Antibody Fv variants against a helix-turn-helix protein

The target was a helix-turn-helix protein from Alphaproteobacteria: MAEQLDLKPWDATEFLDSEEMISEYLAVAFEEGDAEEIRIALNNVARARGMSDLQKETGLSRSALYKALGEGGNPTLDTLLAIVKALGVKMSVVG

The starting binder was an antibody Fv: VH: QVQLVQSGAEVKKPGSSVKVSCKASGGKFLLSLIHWVRQAPGQGLEWIGRIIPFNGNTNYNQKFKGRATITADKSTSTAYMELSSLRSEDTAVYYCARNSLLRGPGFGYWGQGTLVTVSS VL: QIQLTQSPSSLSASVGDRVTITCSASSSVSNIYWYQQKPGKAPKAWIYYTSNLQSGVPSRFSGSGSGTDYTLTISSLQPEDFATYYCQQLSSTTSTFGGGTKVEIK

Folding the sequences together gives this model.
Amino acid sequence: MAEQLDLKPWDATEFLDSEEMISEYLAVAFEEGDAEEIRIALNNVARARGMSDLQKETGLSRSALYKALGEGGNPTLDTLLAIVKALGVKMSVVG
Amino acid sequence: QVQLVQSGAEVKKPGSSVKVSCKASGGKFLLSLIHWVRQAPGQGLEWIGRIIPFNGNTNYNQKFKGRATITADKSTSTAYMELSSLRSEDTAVYYCARNSLLRGPGFGYWGQGTLVTVSS
Amino acid sequence: QIQLTQSPSSLSASVGDRVTITCSASSSVSNIYWYQQKPGKAPKAWIYYTSNLQSGVPSRFSGSGSGTDYTLTISSLQPEDFATYYCQQLSSTTSTFGGGTKVEIK
């Protein structure tokens, strides 16, 4: 029904619709965010791209991905790097 | 610190247009949504619309569709709201406000407001 | 379009009083945001996601609700709390504000 569109909750994934937007979004999250904000940003990008594609690209199980990115998650360094790589971005350090 | 600085007050005649600017400093302009909200004297807040500066996408309150145009200039971190075919009822303080894709949807930062007076 | 009805439109209360402001939505919403506005100033974000206080907001403020019915409560009104309070819904495509509640201190 048409009125249901006005009831749709605000969701950041609706705005993550290009590789350029995703890259900038993650860059700001890593630059300015704490660990929780980074996890939330990664989860939003994973949802926007699709968890099935992320499984394929990382080789991680569905449960491992949900555990890493979901509420209370704290991925290992290996898991984080696999996810970032699968999302099509590179990490670098600037000093 | 994030700041939104708006252009100065304007006096306009009925039938003309006004373009209000909103310059953002601090934070990441491209990850922001810039909203426009007006407040007529003694009245409440009325949402006009918003823009995503990164890709230029806009949404408008249906009341203003056809009269309001929201744009952004990435190179100057400035958003604009133009309201055409002005009427005396458009006399209001016009605010820009910002929320963030990273931090959530609440309007955490507001400009100082721009008084637009429409009188004959 | 979702309409938000605030009640009351204005009130007068004494320092120390408990004040409750309601916000009723014409259709169910996920969350309500609250803003405080003092005369001549831009609104300030006050409560986000229904119940979370913005940084610097005194703990005497609280927010609650779900579905169509939401409240902002001041447990013990202080002189600095006189202002107009607005509720807001925000979706990815639209936003609506309530009509405001003006709180005056006796």
């Amino acid at each position: 029904m048409a009125e249901q569109l006005d009831l749709k909750p605000w969701d950041a994934t609706e705005f993550l619709d290009s590789e350029e937007m995703i890259s900038e979004y993650l860059a700001v999250a890593f630059e300015e965010g704490d660990a929780e904000e980074i996890r939330i940003a990664l989860n939003n990008v994973a949802r926007a791209r699709g968890m099935s594609d992320l499984q394929k690209e990382t080789g991680l199980s569905r449960s491992a991905l949900y555990k890493a990115l979901g509420e209370g998650g704290n991925p290992t360094l290996d898991t984080l790097l696999a996810i970032v790589k699968a999302l099509g971005v590179k990490m670098s350090v600037v000093g | 610190q994030v700041q939104l600085v708006q252009s100065g007050a304007e006096v306009k005649k009925p039938g003309s247009s006004v373009k209000v600017s909103c310059k953002a400093s601090g934070g990441k302009f491209l990850l922001s949504l810039i909203h426009w909200v007006r407040q007529a004297p003694g009245q409440g807040l009325e949402w006009i619309g918003r823009i995503i500066p990164f890709n230029g996408n806009t949404n408008y309150n249906q009341k203003f569709k056809g009269r309001a145009t929201i744009t952004a200039d990435k190179s100057t971190s400035t958003a604009y709201m133009e309201l055409s075919s002005l009427r005396s009822e458009d006399t209001a303080v016009y605010y820009c406000a910002r929320n963030s894709l990273l931090r959530g949807p609440g309007f955490g930062y507001w400009g100082q407001g721009t008084l637009v007076t429409v009188s004959s | 379009q979702i309409q938000l009805t605030q009640s009351p439109s204005s009130l007068s209360a004494s320092v120390g009083d408990r004040v409750t402001i309601t916000c009723s939505a014409s259709s169910s919403v996920s969350n309500i945001y609250w803003y405080q506005q003092k005369p001549g100033k831009a609104p300030k974000a006050w409560i986000y996601y229904t119940s979370n206080l913005q940084s610097g907001v005194p703990s005497r403020f609280s927010g609650s609700g779900s579905g169509t019915d939401y409240t902002l409560t001041i447990s013990s009104l202080q002189p600095e709390d006189f202002a107009t309070y607005y509720c807001q819904q925000l979706s990815s495509t639209t936003s609506t504000f309530g009509g405001g509640t003006k709180v005056e201190i006796k």

Binder residues carry H: for the heavy chain or L: for the light chain, and target residues have no prefix. Numbering is sequential along each chain. All structures and binding changes were computed, and none was measured.

The site combined a loop bearing Leu7, Pro9 and Trp10 with a helical surface, where Phe15, Met21, Tyr25 and Val28 lay among several glutamates. In the starting model, the light chain met the loop, Glu14 and Phe15, while the heavy chain covered the helical surface and also reached Trp10. Each design was compared with the working design, the best up to that point.

The H:Pro105Tyr variant was predicted to bind more favorably than the start and became the working design. The CDR-H3 proline had rested on Trp10, whereas the tyrosine found no lasting partner. The binder shifted: H:Lys28 traded its salt bridge with Glu31 for one with Glu37 and hydrogen bonded to the Glu32 backbone, while H:Leu30 settled against Val28. The benefit probably came from this repositioning.

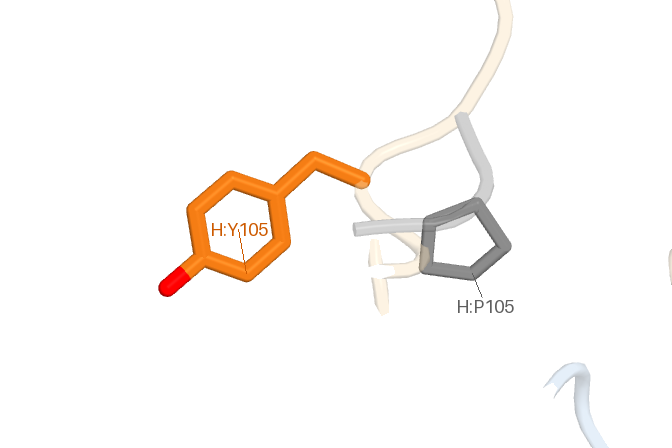
H:Pro105Tyr, with the old binder laid onto the new pose, the old side chain gray and the new one orange, and no target residue (blue in close-ups) near enough to draw. Here and below, any dashes link polar atoms that lie close in one sampled model; a bond that most other predictions lack is treated as absent in the text.

With L:Ser91Met, the modelled complex stayed about as stable as before, and the mutation was not kept. The CDR-L3 serine had grazed Lys8, Trp10 and Glu14. Methionine reached Leu7, but that hydrophobic contact brought no evident advantage.

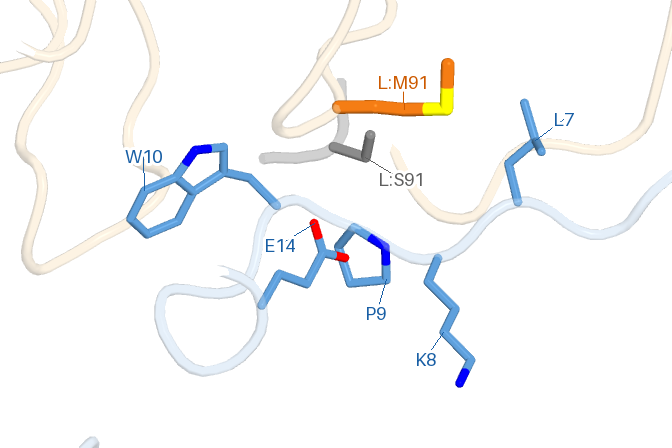
L:Ser91Met with Leu7, Lys8, Pro9, Trp10 and Glu14.

The H:Leu33Ile and H:Leu101Trp variant showed poorer predicted binding and was set aside. Isoleucine loosened the contact that H:Leu33 had made with Trp10. In CDR-H3, tryptophan spread over Trp10, Ala12, Phe15 and Tyr25, but the hydrogen bonds from the H:Leu101 backbone to Tyr25 and from the H:Leu102 backbone to Asn44 disappeared. The large ring may have gained surface at the expense of loop placement.

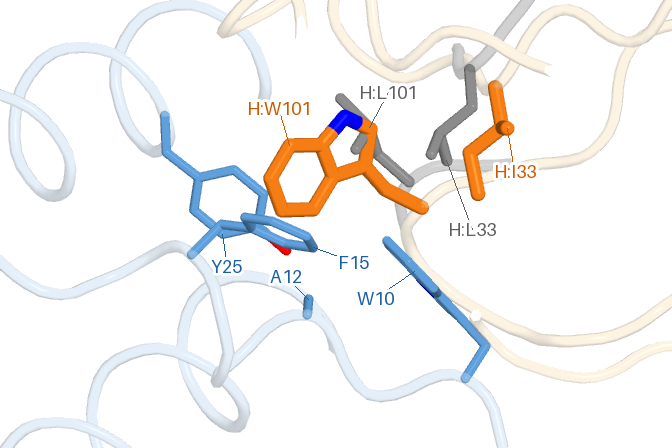
H:Leu101Trp and H:Leu33Ile with Trp10, Ala12, Phe15 and Tyr25.

With L:Thr93His introduced, the computed affinity held about steady, and the working design stayed as it was. Threonine had no persistent partner at this stage, and histidine only brushed Glu14 and Phe15, apparently too lightly to matter.

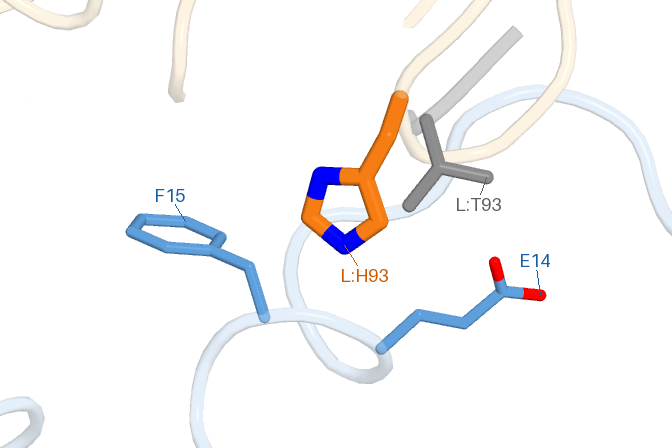
L:Thr93His with Glu14 and Phe15.

The H:Leu102Asp and L:Ser92His variant was predicted to bind less favorably and was dropped. H:Leu102 had lain against Glu37, Ile40 and Ala41, with its backbone bonded to Asn44. Aspartate kept only Ile40 and added Tyr25. Histidine covered more of the target and bonded to the Asp11 backbone, but gave up the serine's hydrogen bond to Glu14. A carboxylate probably suited the partly hydrophobic, partly acidic patch poorly, although either mutation could have been responsible.

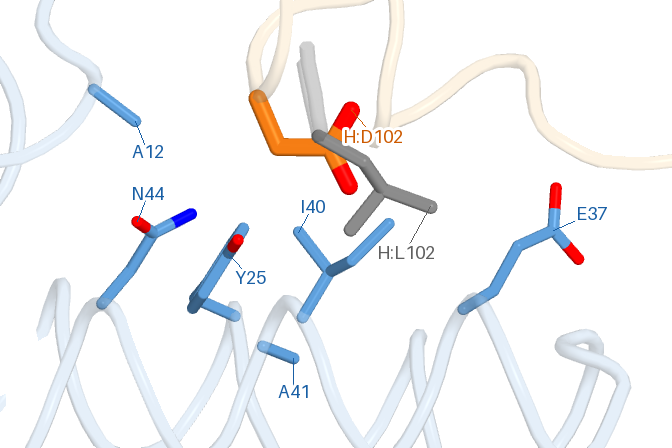
H:Leu102Asp with Tyr25, Glu37, Ile40, Ala41 and Asn44.

Owing to H:Leu33Ala and H:Arg103Thr, the modelled complex strengthened, and both were carried forward. The arginine had formed a salt bridge with Glu36 and leaned on Ile40, but also sat near the positive charge of Arg39. Threonine merely skimmed Trp10, alanine withdrew from that ring, and the L:Ser92 backbone gained a hydrogen bond to Glu14. Relief of charge repulsion may have outweighed the lost contacts, though neither mutation was tested alone.

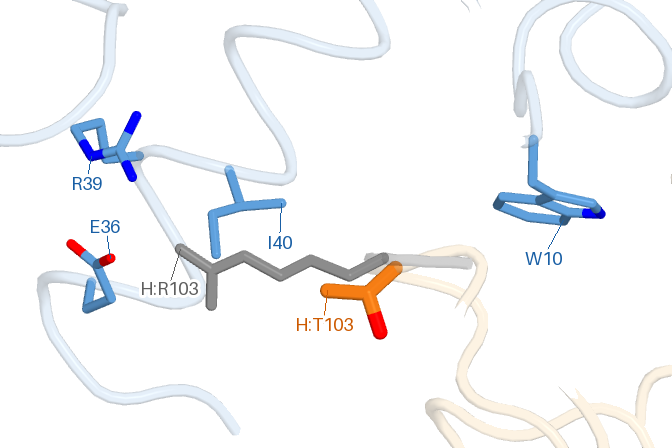
H:Arg103Thr with Trp10, Glu36, Arg39 and Ile40.

The L:Ser30Trp and L:Tyr33Asn variant showed poorer computed binding and was not kept. In CDR-L1, tryptophan made fuller contact with Pro9, while asparagine lost the tyrosine's light touch on Pro9 and Trp10. The binder moved, bringing L:Ile2 onto Leu7 and breaking the bond between the L:Ser92 backbone and Glu14. That displacement may have cost more than the added packing returned.

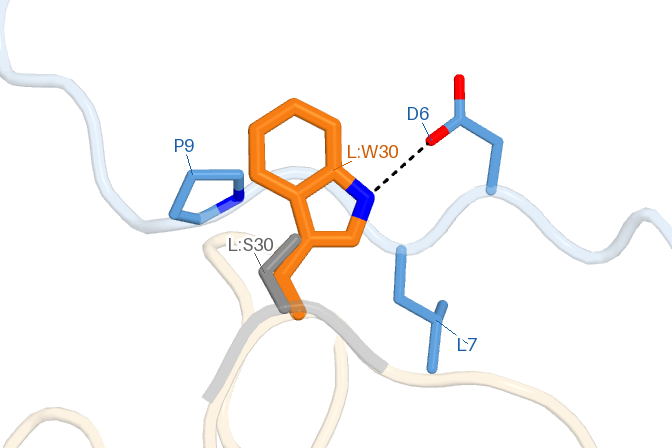
L:Ser30Trp with Asp6, Leu7 and Pro9, the old binder laid onto the new pose.

With H:Phe54Trp and H:Asn57Val introduced, the predicted affinity fell, and both were discarded. In CDR-H2, tryptophan covered the same residues as phenylalanine: Met21, Glu24, Tyr25 and Val28. Valine lost the asparagine's contact with Met21, H:Asn55 also left that methionine, and the L:Ser92 backbone let go of Glu14. The larger ring seemingly offered nothing to offset these losses.

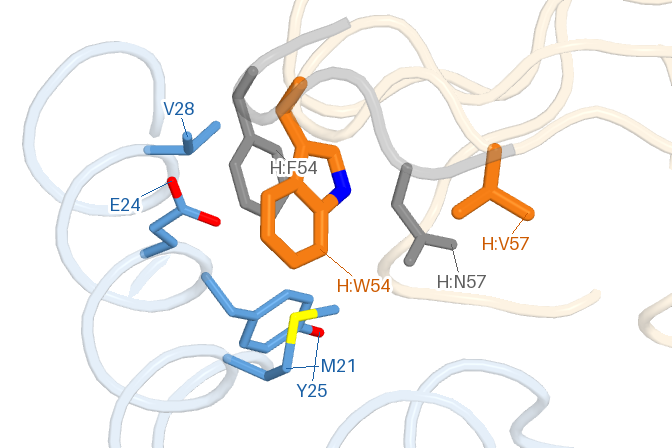
H:Phe54Trp and H:Asn57Val with Met21, Glu24, Tyr25 and Val28.

The H:Gly104Val and L:Tyr49Gln variant was computed to bind less favorably, so the working design stood. The glycine had been just within reach of Trp10, and the CDR-L2 tyrosine had rested on Pro9. Neither replacement held a contact, and H:Phe54 slipped off Val28. Aromatic rings pair well with proline, so removing the tyrosine was a plausible cause, though its effect was not isolated.

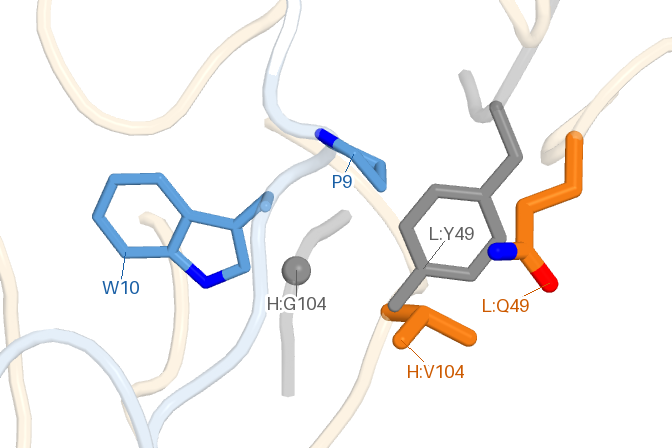
L:Tyr49Gln and H:Gly104Val with Pro9 and Trp10.

After H:Gly104Tyr and L:Leu90Ile, the modelled complex remained about as stable, and neither was adopted. Tyrosine reached Phe15 as the binder shifted, while both positions lost their faint contact with Trp10. A large residue could evidently replace the glycine in this pairing, but without net benefit.

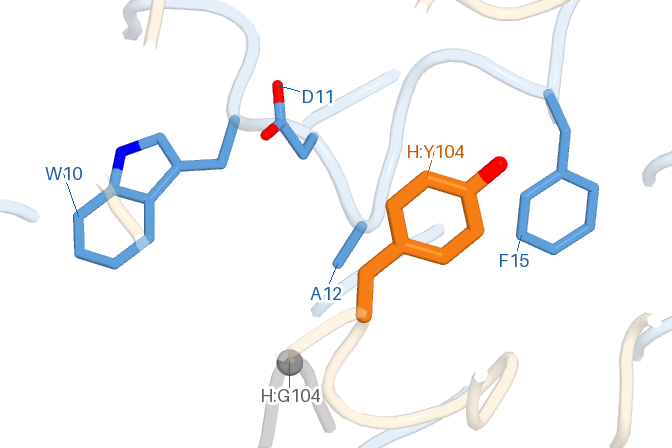
H:Gly104Tyr with Trp10, Asp11, Ala12 and Phe15.

The H:Ser32His and H:Gly108Asp variant showed better predicted binding and became the working design. Neither position engaged the target consistently before or after, and the only new contact was H:Lys28 lying against Glu32. The contacts did not readily explain the gain, which may have come from the shape of CDR-H1 or CDR-H3.

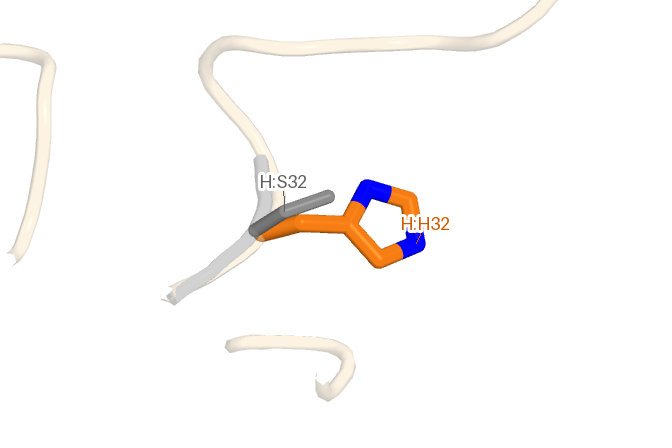
H:Ser32His, with no target residue near enough to draw.

With H:Leu102Gln and L:Ser92Tyr introduced, the computed affinity fell sharply, and the pair was rejected. Glutamine hydrogen bonded to Tyr25 and the Ala41 backbone but lost Glu37 and Asn44. Tyrosine bonded to Trp10 and the Ala12 backbone in place of the serine's bonds to Asp11 and Glu14. Elsewhere, H:Ile52 left Phe15 and the H:Leu101 backbone released Tyr25. The new polar contacts were apparently poor substitutes for those they displaced.

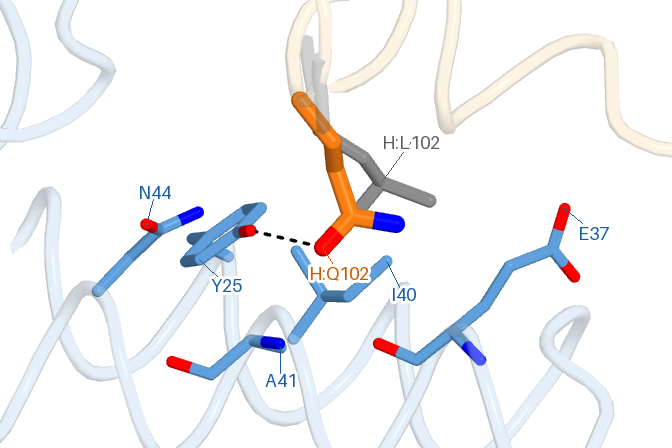
H:Leu102Gln with Tyr25, Glu37, Ile40, Ala41 and Asn44.

The H:Leu31Val variant was predicted to bind far less favorably and was not kept. The CDR-H1 leucine had sat against Val28, Ala29 and Glu32. With the shorter valine the binder shifted, placing this residue on Met21, Glu24 and Val28, and H:Lys28 lost its salt bridge with Glu37. These contacts resembled those of the start, suggesting that leucine's reach helped hold the later pose.

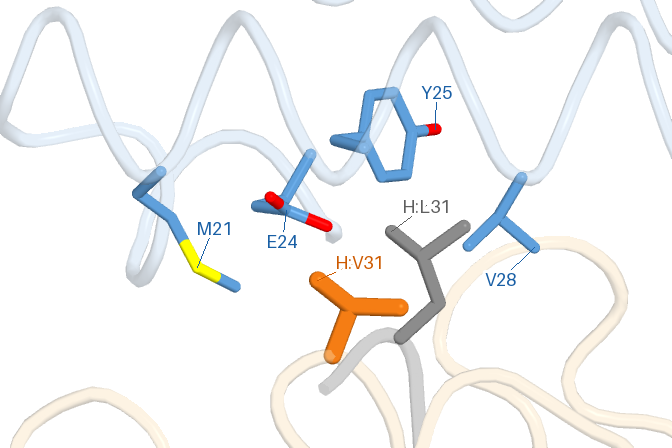
H:Leu31Val with Met21, Glu24, Tyr25 and Val28, the old binder laid onto the new pose.

Owing to H:Asn55Ile and H:Thr103Ile, the modelled complex weakened, and both were set aside. H:Ile55 lay against Glu20 and Met21 but could not supply the asparagine's hydrogen bond to Glu24. H:Ile103 made firmer contact with Ile40, while L:Ser92 lost its bond to the Asp11 backbone. Trading hydrogen bonds for nonpolar bulk may have been unfavorable beside these acidic residues.

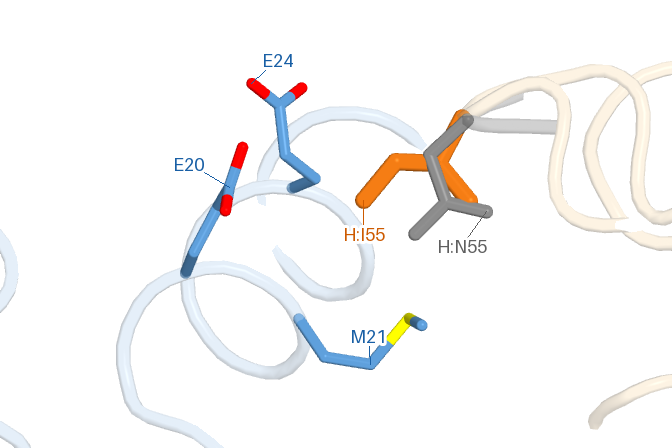
H:Asn55Ile with Glu20, Met21 and Glu24.

The H:Phe54Asn and H:Leu101Phe variant showed much poorer predicted binding and was discarded. The binder could not be placed reliably, so its new contacts were unknown. Asparagine removed the ring that had covered Met21, Glu24, Tyr25 and Val28, and phenylalanine put an aromatic group where leucine had met Phe15. Either change, or both, could have disrupted the fit.

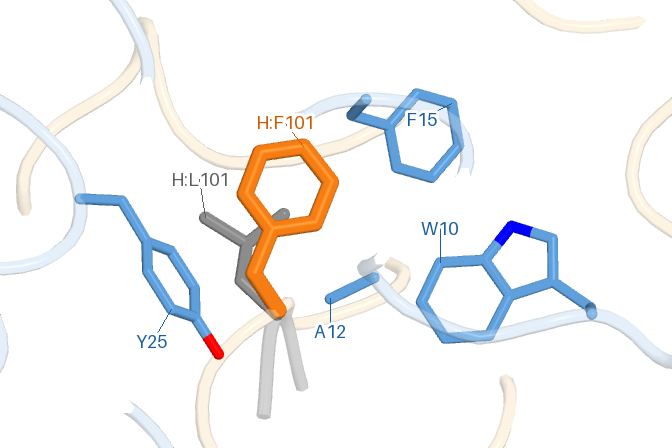
H:Leu101Phe with Trp10, Ala12, Phe15 and Tyr25.

With L:Ser92Arg introduced, the predicted affinity fell, and serine was retained. Serine had nestled against Trp10 and Phe15 while hydrogen bonding to Glu14 and the Asp11 backbone. Arginine only lay against Glu14, forming no salt bridge despite its opposite charge, and H:Asn55 lost its bond to Glu24. Small size and hydrogen-bond geometry seemed to matter more here than charge.

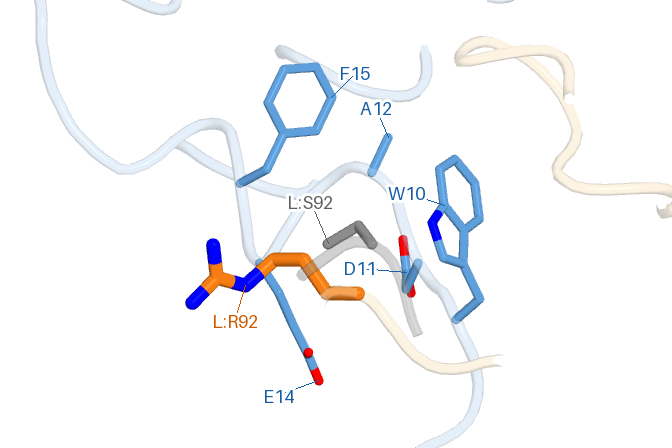
L:Ser92Arg with Trp10, Asp11, Ala12, Glu14 and Phe15.

The best design overall carried H:Ser32His, H:Leu33Ala, H:Arg103Thr, H:Pro105Tyr and H:Gly108Asp. Its interface was modelled with confidence, and its predicted binding was far better than that of the start.

Its sequence was: VH: QVQLVQSGAEVKKPGSSVKVSCKASGGKFLLHAIHWVRQAPGQGLEWIGRIIPFNGNTNYNQKFKGRATITADKSTSTAYMELSSLRSEDTAVYYCARNSLLTGYGFDYWGQGTLVTVSS VL: QIQLTQSPSSLSASVGDRVTITCSASSSVSNIYWYQQKPGKAPKAWIYYTSNLQSGVPSRFSGSGSGTDYTLTISSLQPEDFATYYCQQLSSTTSTFGGGTKVEIK

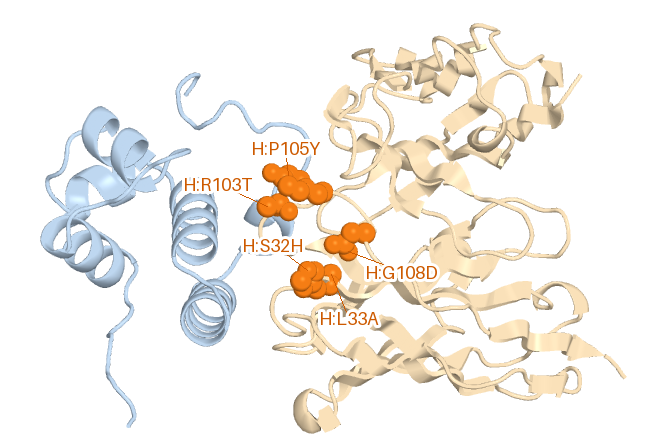
The whole final complex, with the target pale blue, the binder pale orange and the side chains that differ from the start as orange spheres.

Taken together, the predictions favored a binder that laid hydrophobic side chains along the target's helices: H:Leu31 on Val28 and Ala29, H:Phe54 across Met21, Tyr25 and Val28, H:Ile52 and H:Leu101 on Phe15, and H:Leu102 on Ile40 and Ala41. The backbones of those CDR-H3 leucines bonded to Tyr25 and Asn44, and the aromatic L:Tyr49 covered Pro9 and Trp10. The acidic residues were best met by well-placed polar partners, with H:Lys28 at Glu37, H:Asn55 at Glu24 and the small L:Ser92 at Glu14. None of the retained mutations made substantial contact itself, so they probably helped by positioning other residues or by removing a positive charge near Arg39.

The predictions most directly disfavored valine in place of H:Leu31 and arginine in place of L:Ser92, each tested alone. With less certainty, because the mutations came in pairs, they argued against aromatic rings replacing H:Leu101 or L:Ser92, polar residues replacing H:Leu102, and giving up H:Phe54, H:Asn55 or L:Tyr49. They generally favored preserving the existing packing and hydrogen bonds over adding bulk to reach more of the target.